# Interface edits in a minibinder against a Hymenobacter STAS/SEC14 domain-containing protein

The target was a STAS/SEC14 domain-containing protein from Hymenobacter.

Target sequence: MGQQSIFFHNTAGRLHDDARGFLRITWHPNAPDEAARRELLEQALAWLERYGHGRILADQRFVMPFSAAEQQWIQEHWTPRAVQAGYRRRAVLSAHDMGARLSAAAIIMPMREQISYCYFDNEHEAVAWLLA

Starting binder sequence: MSEKYRERFRENLPRLLGPEGLRKVENLANVLESVKIEKLEEIVEELDEVKELVDQLYYILDYHPDPEIREKAEKLIEVAERRDEELERRRRRR

In silico complex, binder last:
Amino acid sequence: MGQQSIFFHNTAGRLHDDARGFLRITWHPNAPDEAARRELLEQALAWLERYGHGRILADQRFVMPFSAAEQQWIQEHWTPRAVQAGYRRRAVLSAHDMGARLSAAAIIMPMREQISYCYFDNEHEAVAWLLA
Amino acid sequence: MSEKYRERFRENLPRLLGPEGLRKVENLANVLESVKIEKLEEIVEELDEVKELVDQLYYILDYHPDPEIREKAEKLIEVAERRDEELERRRRRR
Repeated sequence: MGQQSIFFHNTAGRLHDDARGFLRITWHPNAPDEAARRELLEQALAWLERYGHGRILADQRFVMPFSAAEQQWIQEHWTPRAVQAGYRRRAVLSAHDMGARLSAAAIIMPMREQISYCYFDNEHEAVAWLLA
Repeated sequence: MSEKYRERFRENLPRLLGPEGLRKVENLANVLESVKIEKLEEIVEELDEVKELVDQLYYILDYHPDPEIREKAEKLIEVAERRDEELERRRRRR
């Protein structure tokens, strides 16, 4: 039963509940709507709260940079709640856009004592690391 | 910072970059506005590849109208070039 279930999608991306016990967030390349990105992350938080696995595969290969307002909101309002909900392990498929890579890293780097994270250019390796 | 700086930067950039190149360089410049230089330096020291970053930073250094953004690009180029040398040394040992 290796079915992957999409339970939410919008213009910013989509969420898959992987039967192996992690959430996959796939970020879309044209996601200028900050409200859509916040909604995507609120749904990811609900998944963390509901299941408690604390493992996310962030597919950021095509994501566009996070604005200053988005960075601030994620750091101040989303990430603390995610950590409280059990978020502890993050595998990232690295963004191709250098600005996206730097802005995403700026969001997560302060949390390295609470969330173990690693970057990959290969999904198989990312999932293997995420499940270890 | 003002939309005027972003607009002037866009106007200054070489058309040879094409639409994709212009967008990437503009994206990077916007991130230099939004993230403190010390944090950017720390991130760059951990990157596995920096050559594209260095290329884009030189466009910002050469063409950005805001001296503060140009200064950030210059500092980050220095860090990225040191990182590139380290990565090249690792490749040669293996």

All structures and binding effects reported here were computed rather than measured.

## L28A/I43V

Checked in silico, L28A/I43V looked like a large downgrade from the starting design. In binder helix 2, L28 had grazed target G99 and L102, whereas alanine reached only G99. In helix 3, I43 had rested against target A105, A106 and M109, and valine exchanged A106 for L102. Both edits removed hydrophobic bulk, a possible cost that new binder contacts with target R101 did not offset.

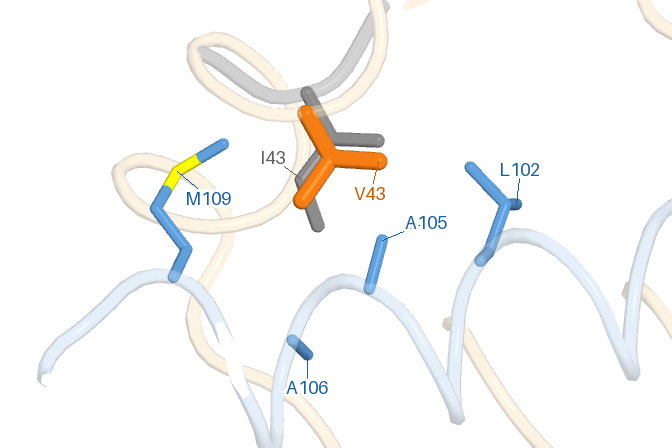
I43V beside target L102, A105, A106 and M109, with the old side chain gray, the new one orange and target residues blue. Each close-up shows one of several predicted models, with close polar atoms joined by dashes; the discussion ignores those that don't recur across predictions.

## L28K/V31L

L28K/V31L, compared with the current lead, still the starting design, was predicted to reduce affinity sharply. Binder V31 had sat against target P65, G99 and S103. The new complex could not be modelled reliably, so its contacts were unknown. Leucine may have crowded that site, or lysine may have brought charge into nonpolar surroundings.

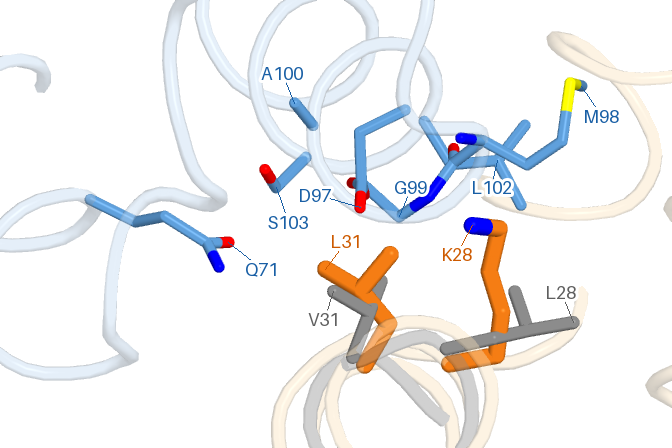
V31L and L28K laid onto the earlier design's pose, near target G99, L102 and S103.

## N27K/L28S

Predicted binding after N27K/L28S was far worse than that of the current lead. Binder N27, in helix 2, had contacted target P65 and hydrogen-bonded to D97. No dependable binding arrangement emerged. Lysine could in principle pair with aspartate, but its length may have been unsuitable, and serine removed most of the nonpolar side chain at position 28.

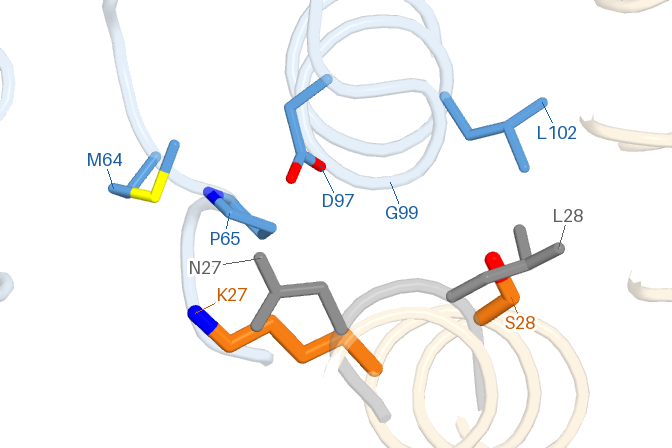
N27K and L28S near target P65, D97, G99 and L102.

## K24H/E26Q

The computed consequence of K24H/E26Q was strengthened binding. In binder helix 2, K24 had only brushed target D97, whereas histidine lay against it and formed a hydrogen bond. Position 26 had no persistent target contact before or after. The added bond was the likelier explanation, although the edits were not separated. Binder V31 lost target P65, and binder S34 lost target A68 and Q71. This design became the current lead.

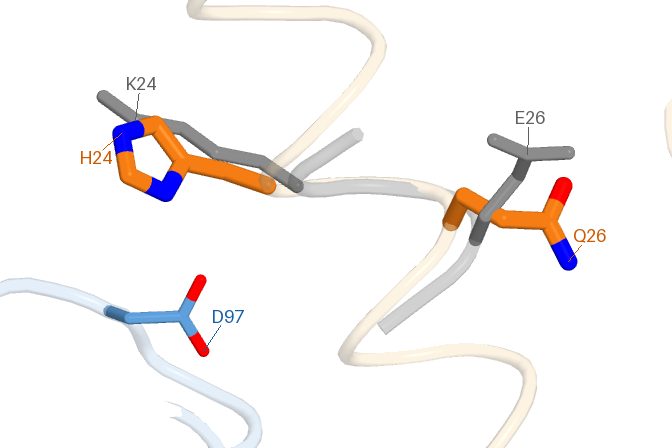
K24H and E26Q, shown with target D97.

## I43V/L53F

In silico, I43V/L53F looked like a downgrade from the current lead. Binder V43 again traded target A106 for L102. In helix 4, L53 had contacted target M98, and phenylalanine reached L102 as well. Either the smaller valine or the rigid ring may have fitted less well. The milder loss than with L28A/I43V suggested a role for L28A there, although the backgrounds differed.

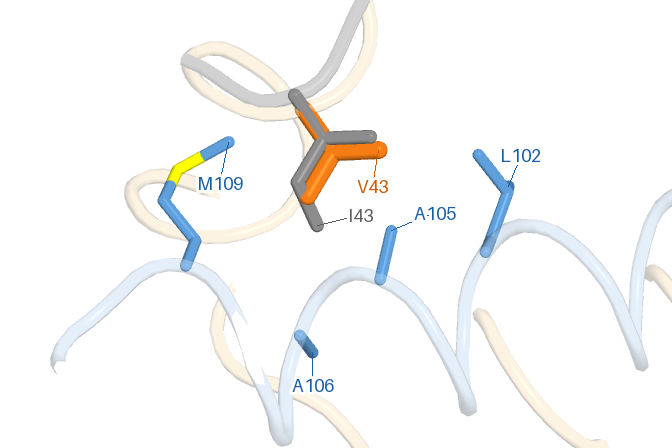
I43V beside target L102, A105, A106 and M109.

## K39R/I43M

K39R/I43M was predicted to reduce affinity greatly relative to the current lead. In binder helix 3, K39 had rested on target A106 and hydrogen-bonded to its backbone, and arginine kept only the bond. Binder M43 retained the isoleucine's partners and added target L102. Lost packing or methionine's flexibility may have contributed, but the contacts did not explain so large a drop.

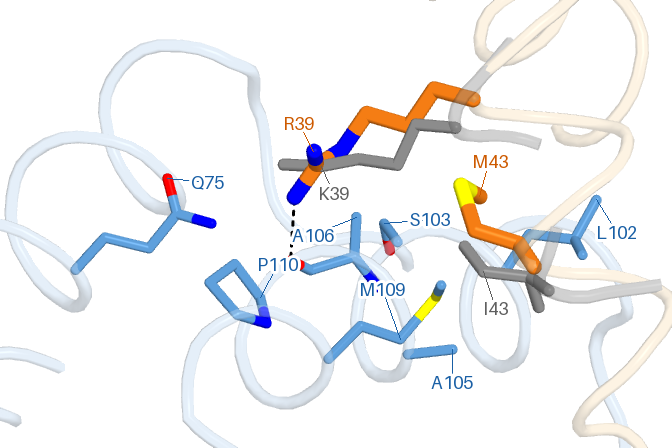
I43M and K39R near target L102, A105, A106 and M109.

## L28H/I43V

Modelled binding after L28H/I43V was much worse than that of the current lead, and the binder's placement was uncertain. I43V had allowed a defined complex twice before, which cast suspicion on the polar histidine. Binder L28 touched target G99 and L102 only lightly, so it may have mattered chiefly in supporting the binder's own fold.

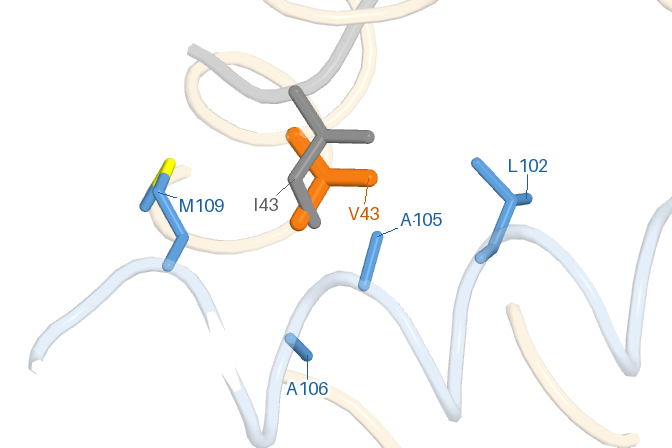
I43V with target L102, A105, A106 and M109.

## N27K/V31Q

The predicted consequence of N27K/V31Q was severely weakened binding, with no trustworthy model of the complex. The edits replaced the binder asparagine that bonded to target D97 and the valine that lay against target G99 and S103. Glycine lets a partner approach closely, which may have left little room for a longer, polar glutamine.

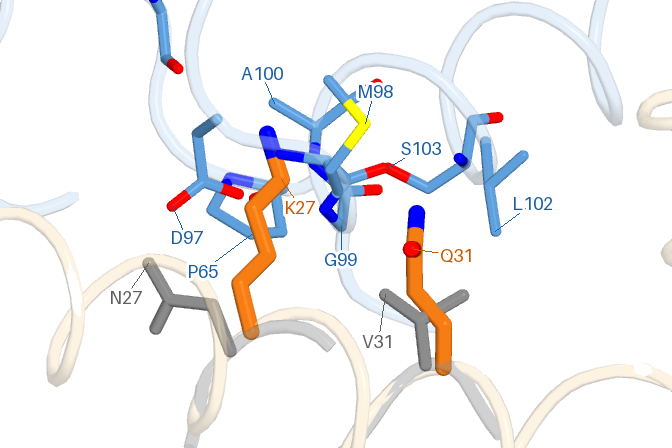
N27K and V31Q laid onto the earlier design's pose, near target P65, D97, G99 and S103.

## I43L/L53Y

Checked computationally, I43L/L53Y looked like a step down from the current lead. Both new binder side chains kept their predecessors' contacts and added target L102, while binder V31 lost target S103. As with phenylalanine, a ring at position 53 reached further without a predicted benefit, although the altered branching at position 43 could equally have been responsible.

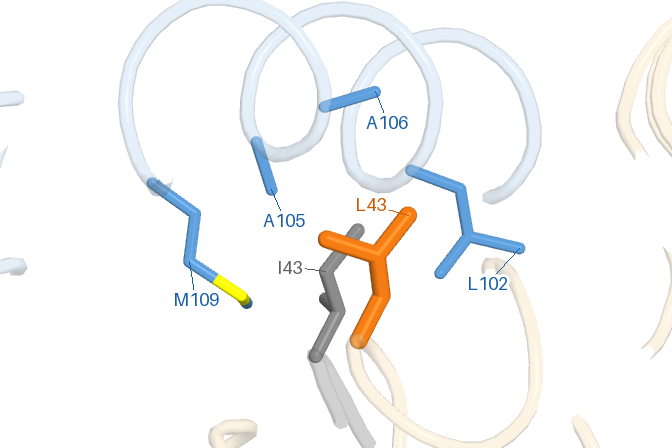
I43L beside target L102, A105, A106 and M109.

## K39L/L47M

K39L/L47M, compared with the current lead, was predicted to enhance affinity. Binder L39 gave up lysine's hydrogen bond but contacted both target A106 and M109. In the loop after helix 3, methionine added a light touch on target M98 to those leucine had made on R101 and L102. Binder V35 also regained target A106. Fuller hydrophobic coverage plausibly explained the gain, though neither edit was isolated. This design became the current lead.

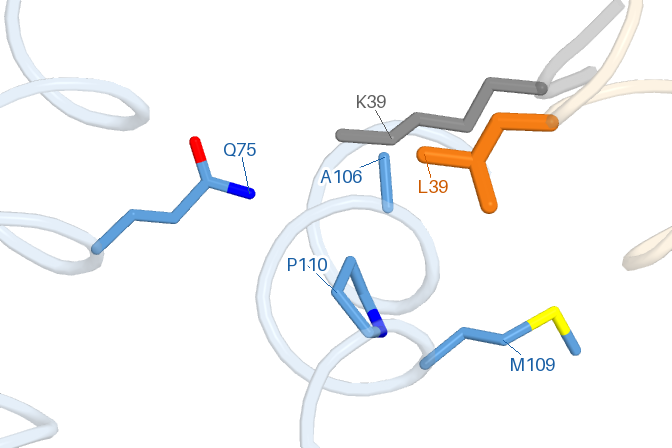
K39L near target Q75, A106, M109 and P110.

## N27H/S34N

Predicted binding after N27H/S34N was on par with that of the current lead, which was retained. Binder H27 preserved the contact with target P65 and the hydrogen bond to D97, suggesting that a compact donor could stand in for asparagine. At position 34 in binder helix 2, asparagine met target A68 as serine had.

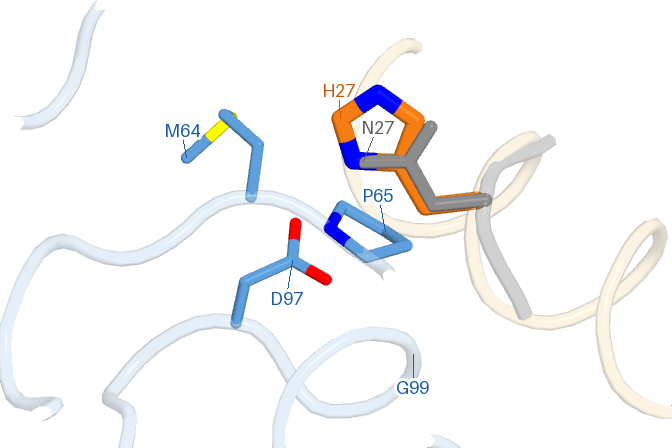
N27H near target M64, P65, D97 and G99.

## N27Y/E46L

The computed consequence of N27Y/E46L was greatly weakened binding, and the complex could not be placed with confidence. Binder E46, in helix 3, had lain against target M109, a seemingly reasonable partner for leucine. Tyrosine may have been too long to reproduce the bond from position 27 to target D97, but either edit could have caused the loss.

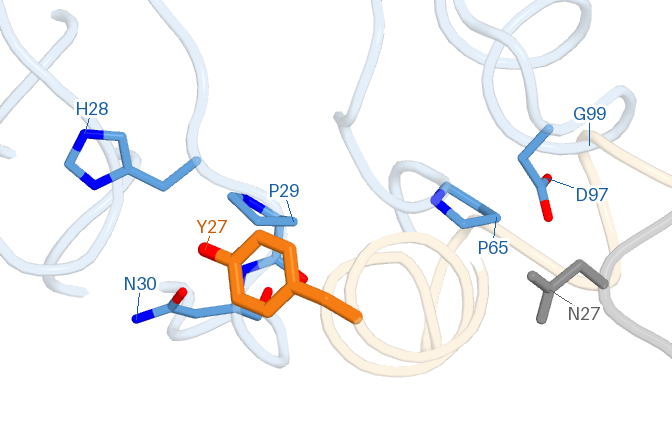
N27Y laid onto the earlier design's pose, near target P65, D97 and G99.

## M1G/E49D

In silico, M1G/E49D looked like a wash, and the current lead stood. The binder's first residue had no lasting target contact in either form. At binder loop position 49, aspartate kept both the negative charge and the marginal contact with target R101.

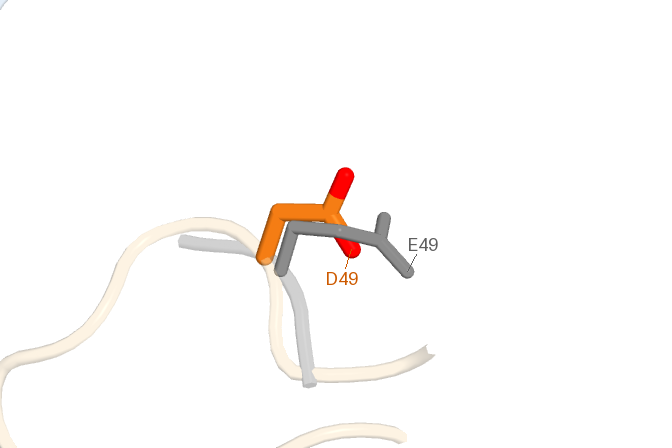
E49D, with no target residue close enough to be drawn.

## K51P/R83Q

K51P/R83Q was predicted to preserve affinity and did not displace the current lead. Neither position, in binder helices 4 and 5 respectively, engaged the target before or after. Proline often disrupts helices, but it may have been tolerated here because it lay near the start of one.

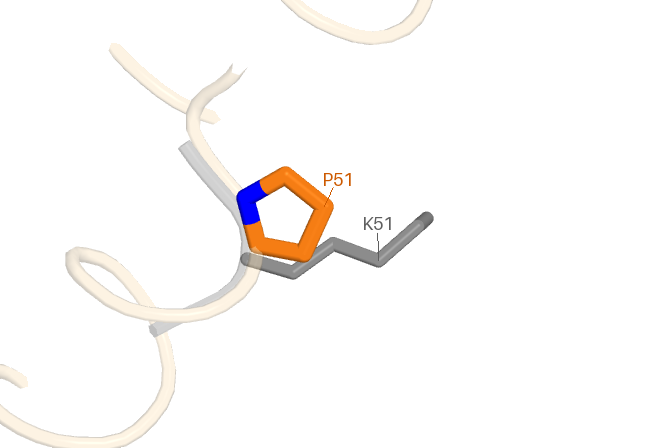
K51P, with no target residue near enough to show.

## E42D/E52D

Modelled binding after E42D/E52D matched that of the current lead, which stayed in place. In binder helix 3, the shorter D42 kept its contact with target M109 but lost the salt bridge to R112. Position 52, in helix 4, still skimmed target M98. The salt bridge therefore appeared to contribute little.

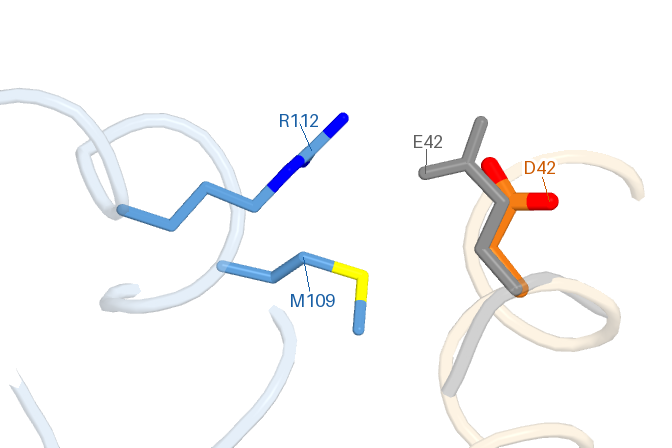
E42D beside target M109 and R112.

## I43L/M47D

The predicted consequence of I43L/M47D was much weaker binding. Binder L43 kept the isoleucine's partners, but D47 left target M98, R101 and L102 and hydrogen-bonded to Y117 and Y119. Binder H24 lost its bond to target D97, and binder E42 its salt bridge to R112. The charged loop residue may have shifted the interface, since I43L had accompanied a smaller loss earlier.

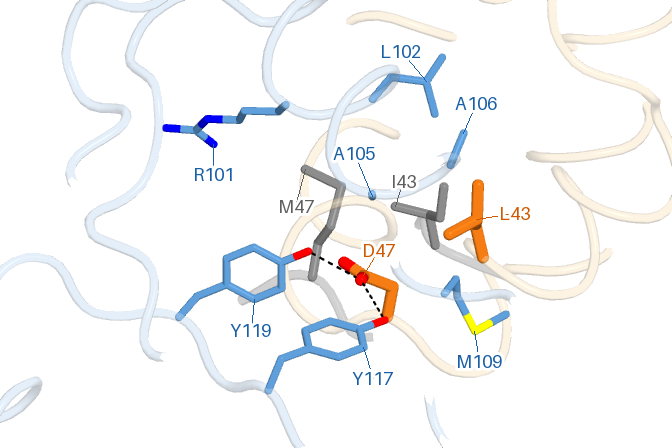
I43L and M47D near target R101, L102, A106, M109, Y117 and Y119.

## E7A/K72R

Checked in silico, E7A/K72R looked neutral, leaving the current lead unchanged. These positions, in binder helices 1 and 5, formed no regular target contacts with either set of side chains. Binder V31 lost target S103, as it had in some other neutral designs.

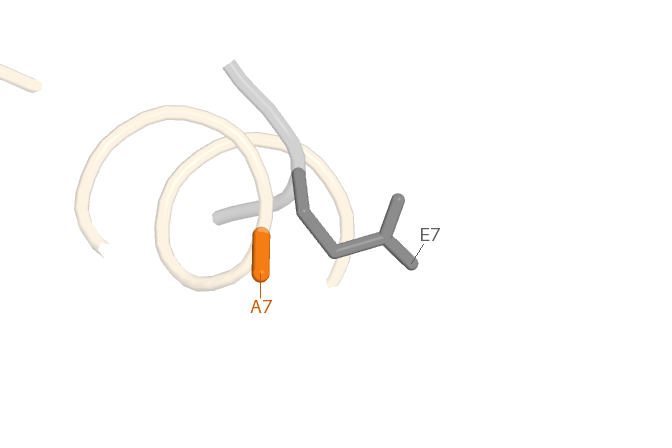
E7A, with no target residue within drawing range.

## M47I/Q56N

M47I/Q56N, compared with the current lead, was predicted to reduce affinity. Binder I47 lost methionine's light contacts with target M98, R101 and L102. In helix 4, Q56 had rested against target M98, which the shorter asparagine only grazed. Reduced reach at both positions probably left this patch less well covered.

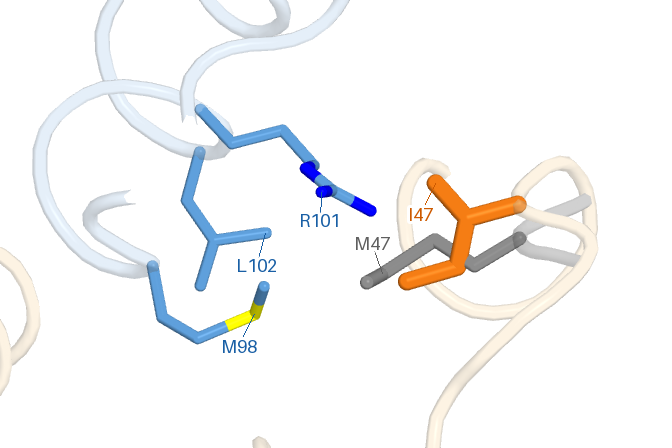
M47I near target M98, R101 and L102.

## N27W/E46V

Predicted binding after N27W/E46V was far below that of the current lead. Binder W27 contacted target P32 and P65 but no longer engaged D97, while binder V46 lost target M109. The result was consistent with a need for a compact donor at position 27, although the edit at position 46 may also have contributed.

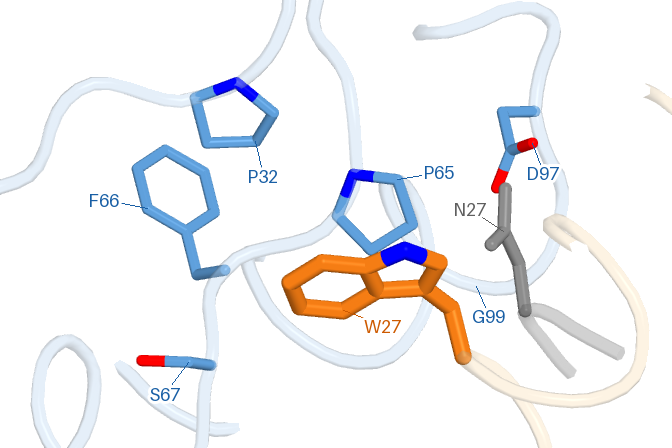
N27W near target P32, P65 and D97.

## Final design and target preferences

The best design overall carried K24H/E26Q/K39L/L47M. It was predicted to bind better than the starting design, with a confidently modelled interface.

Final binder sequence: MSEKYRERFRENLPRLLGPEGLRHVQNLANVLESVKIELLEEIVEEMDEVKELVDQLYYILDYHPDPEIREKAEKLIEVAERRDEELERRRRRR

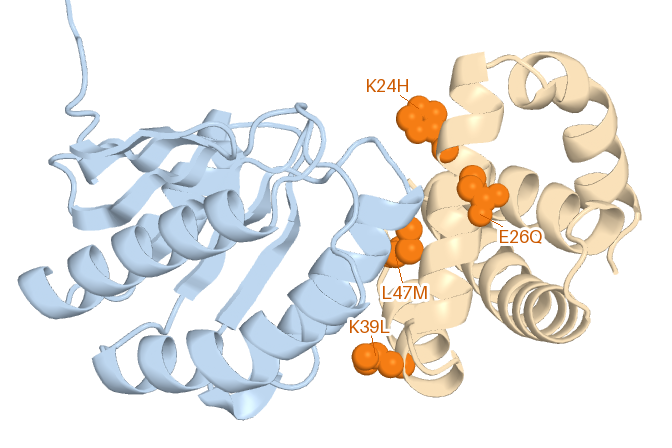
The final complex, with the target pale blue, the binder pale orange and side chains that differ from the start as orange spheres.

The predictions favored compact hydrogen-bond donors facing target D97: histidine at binder position 24, and asparagine or histidine at 27. They also favored aliphatic coverage of the target helix spanning M98 to M109. Binder V31 met target G99, L102 and S103, binder L40 met L102, and binder V35, L39 and I43 covered A105, A106 and M109 between them. Binder L53 and Q56 covered target M98, with M47 lightly touching the same patch. Binder E46 lay against target M109, and the salt bridge from binder E42 to target R112 appeared dispensable.

Because edits came in pairs, individual effects remained inferences. The predictions disfavored designs that replaced binder L28, V31, I43 or E46, or that placed lysine, tyrosine or tryptophan at 27, arginine at 39, aspartate or isoleucine at 47, asparagine at 56, or an aromatic ring at 53. Additional contacts often accompanied weaker predicted binding, so side-chain shape seemed to matter more than reach alone.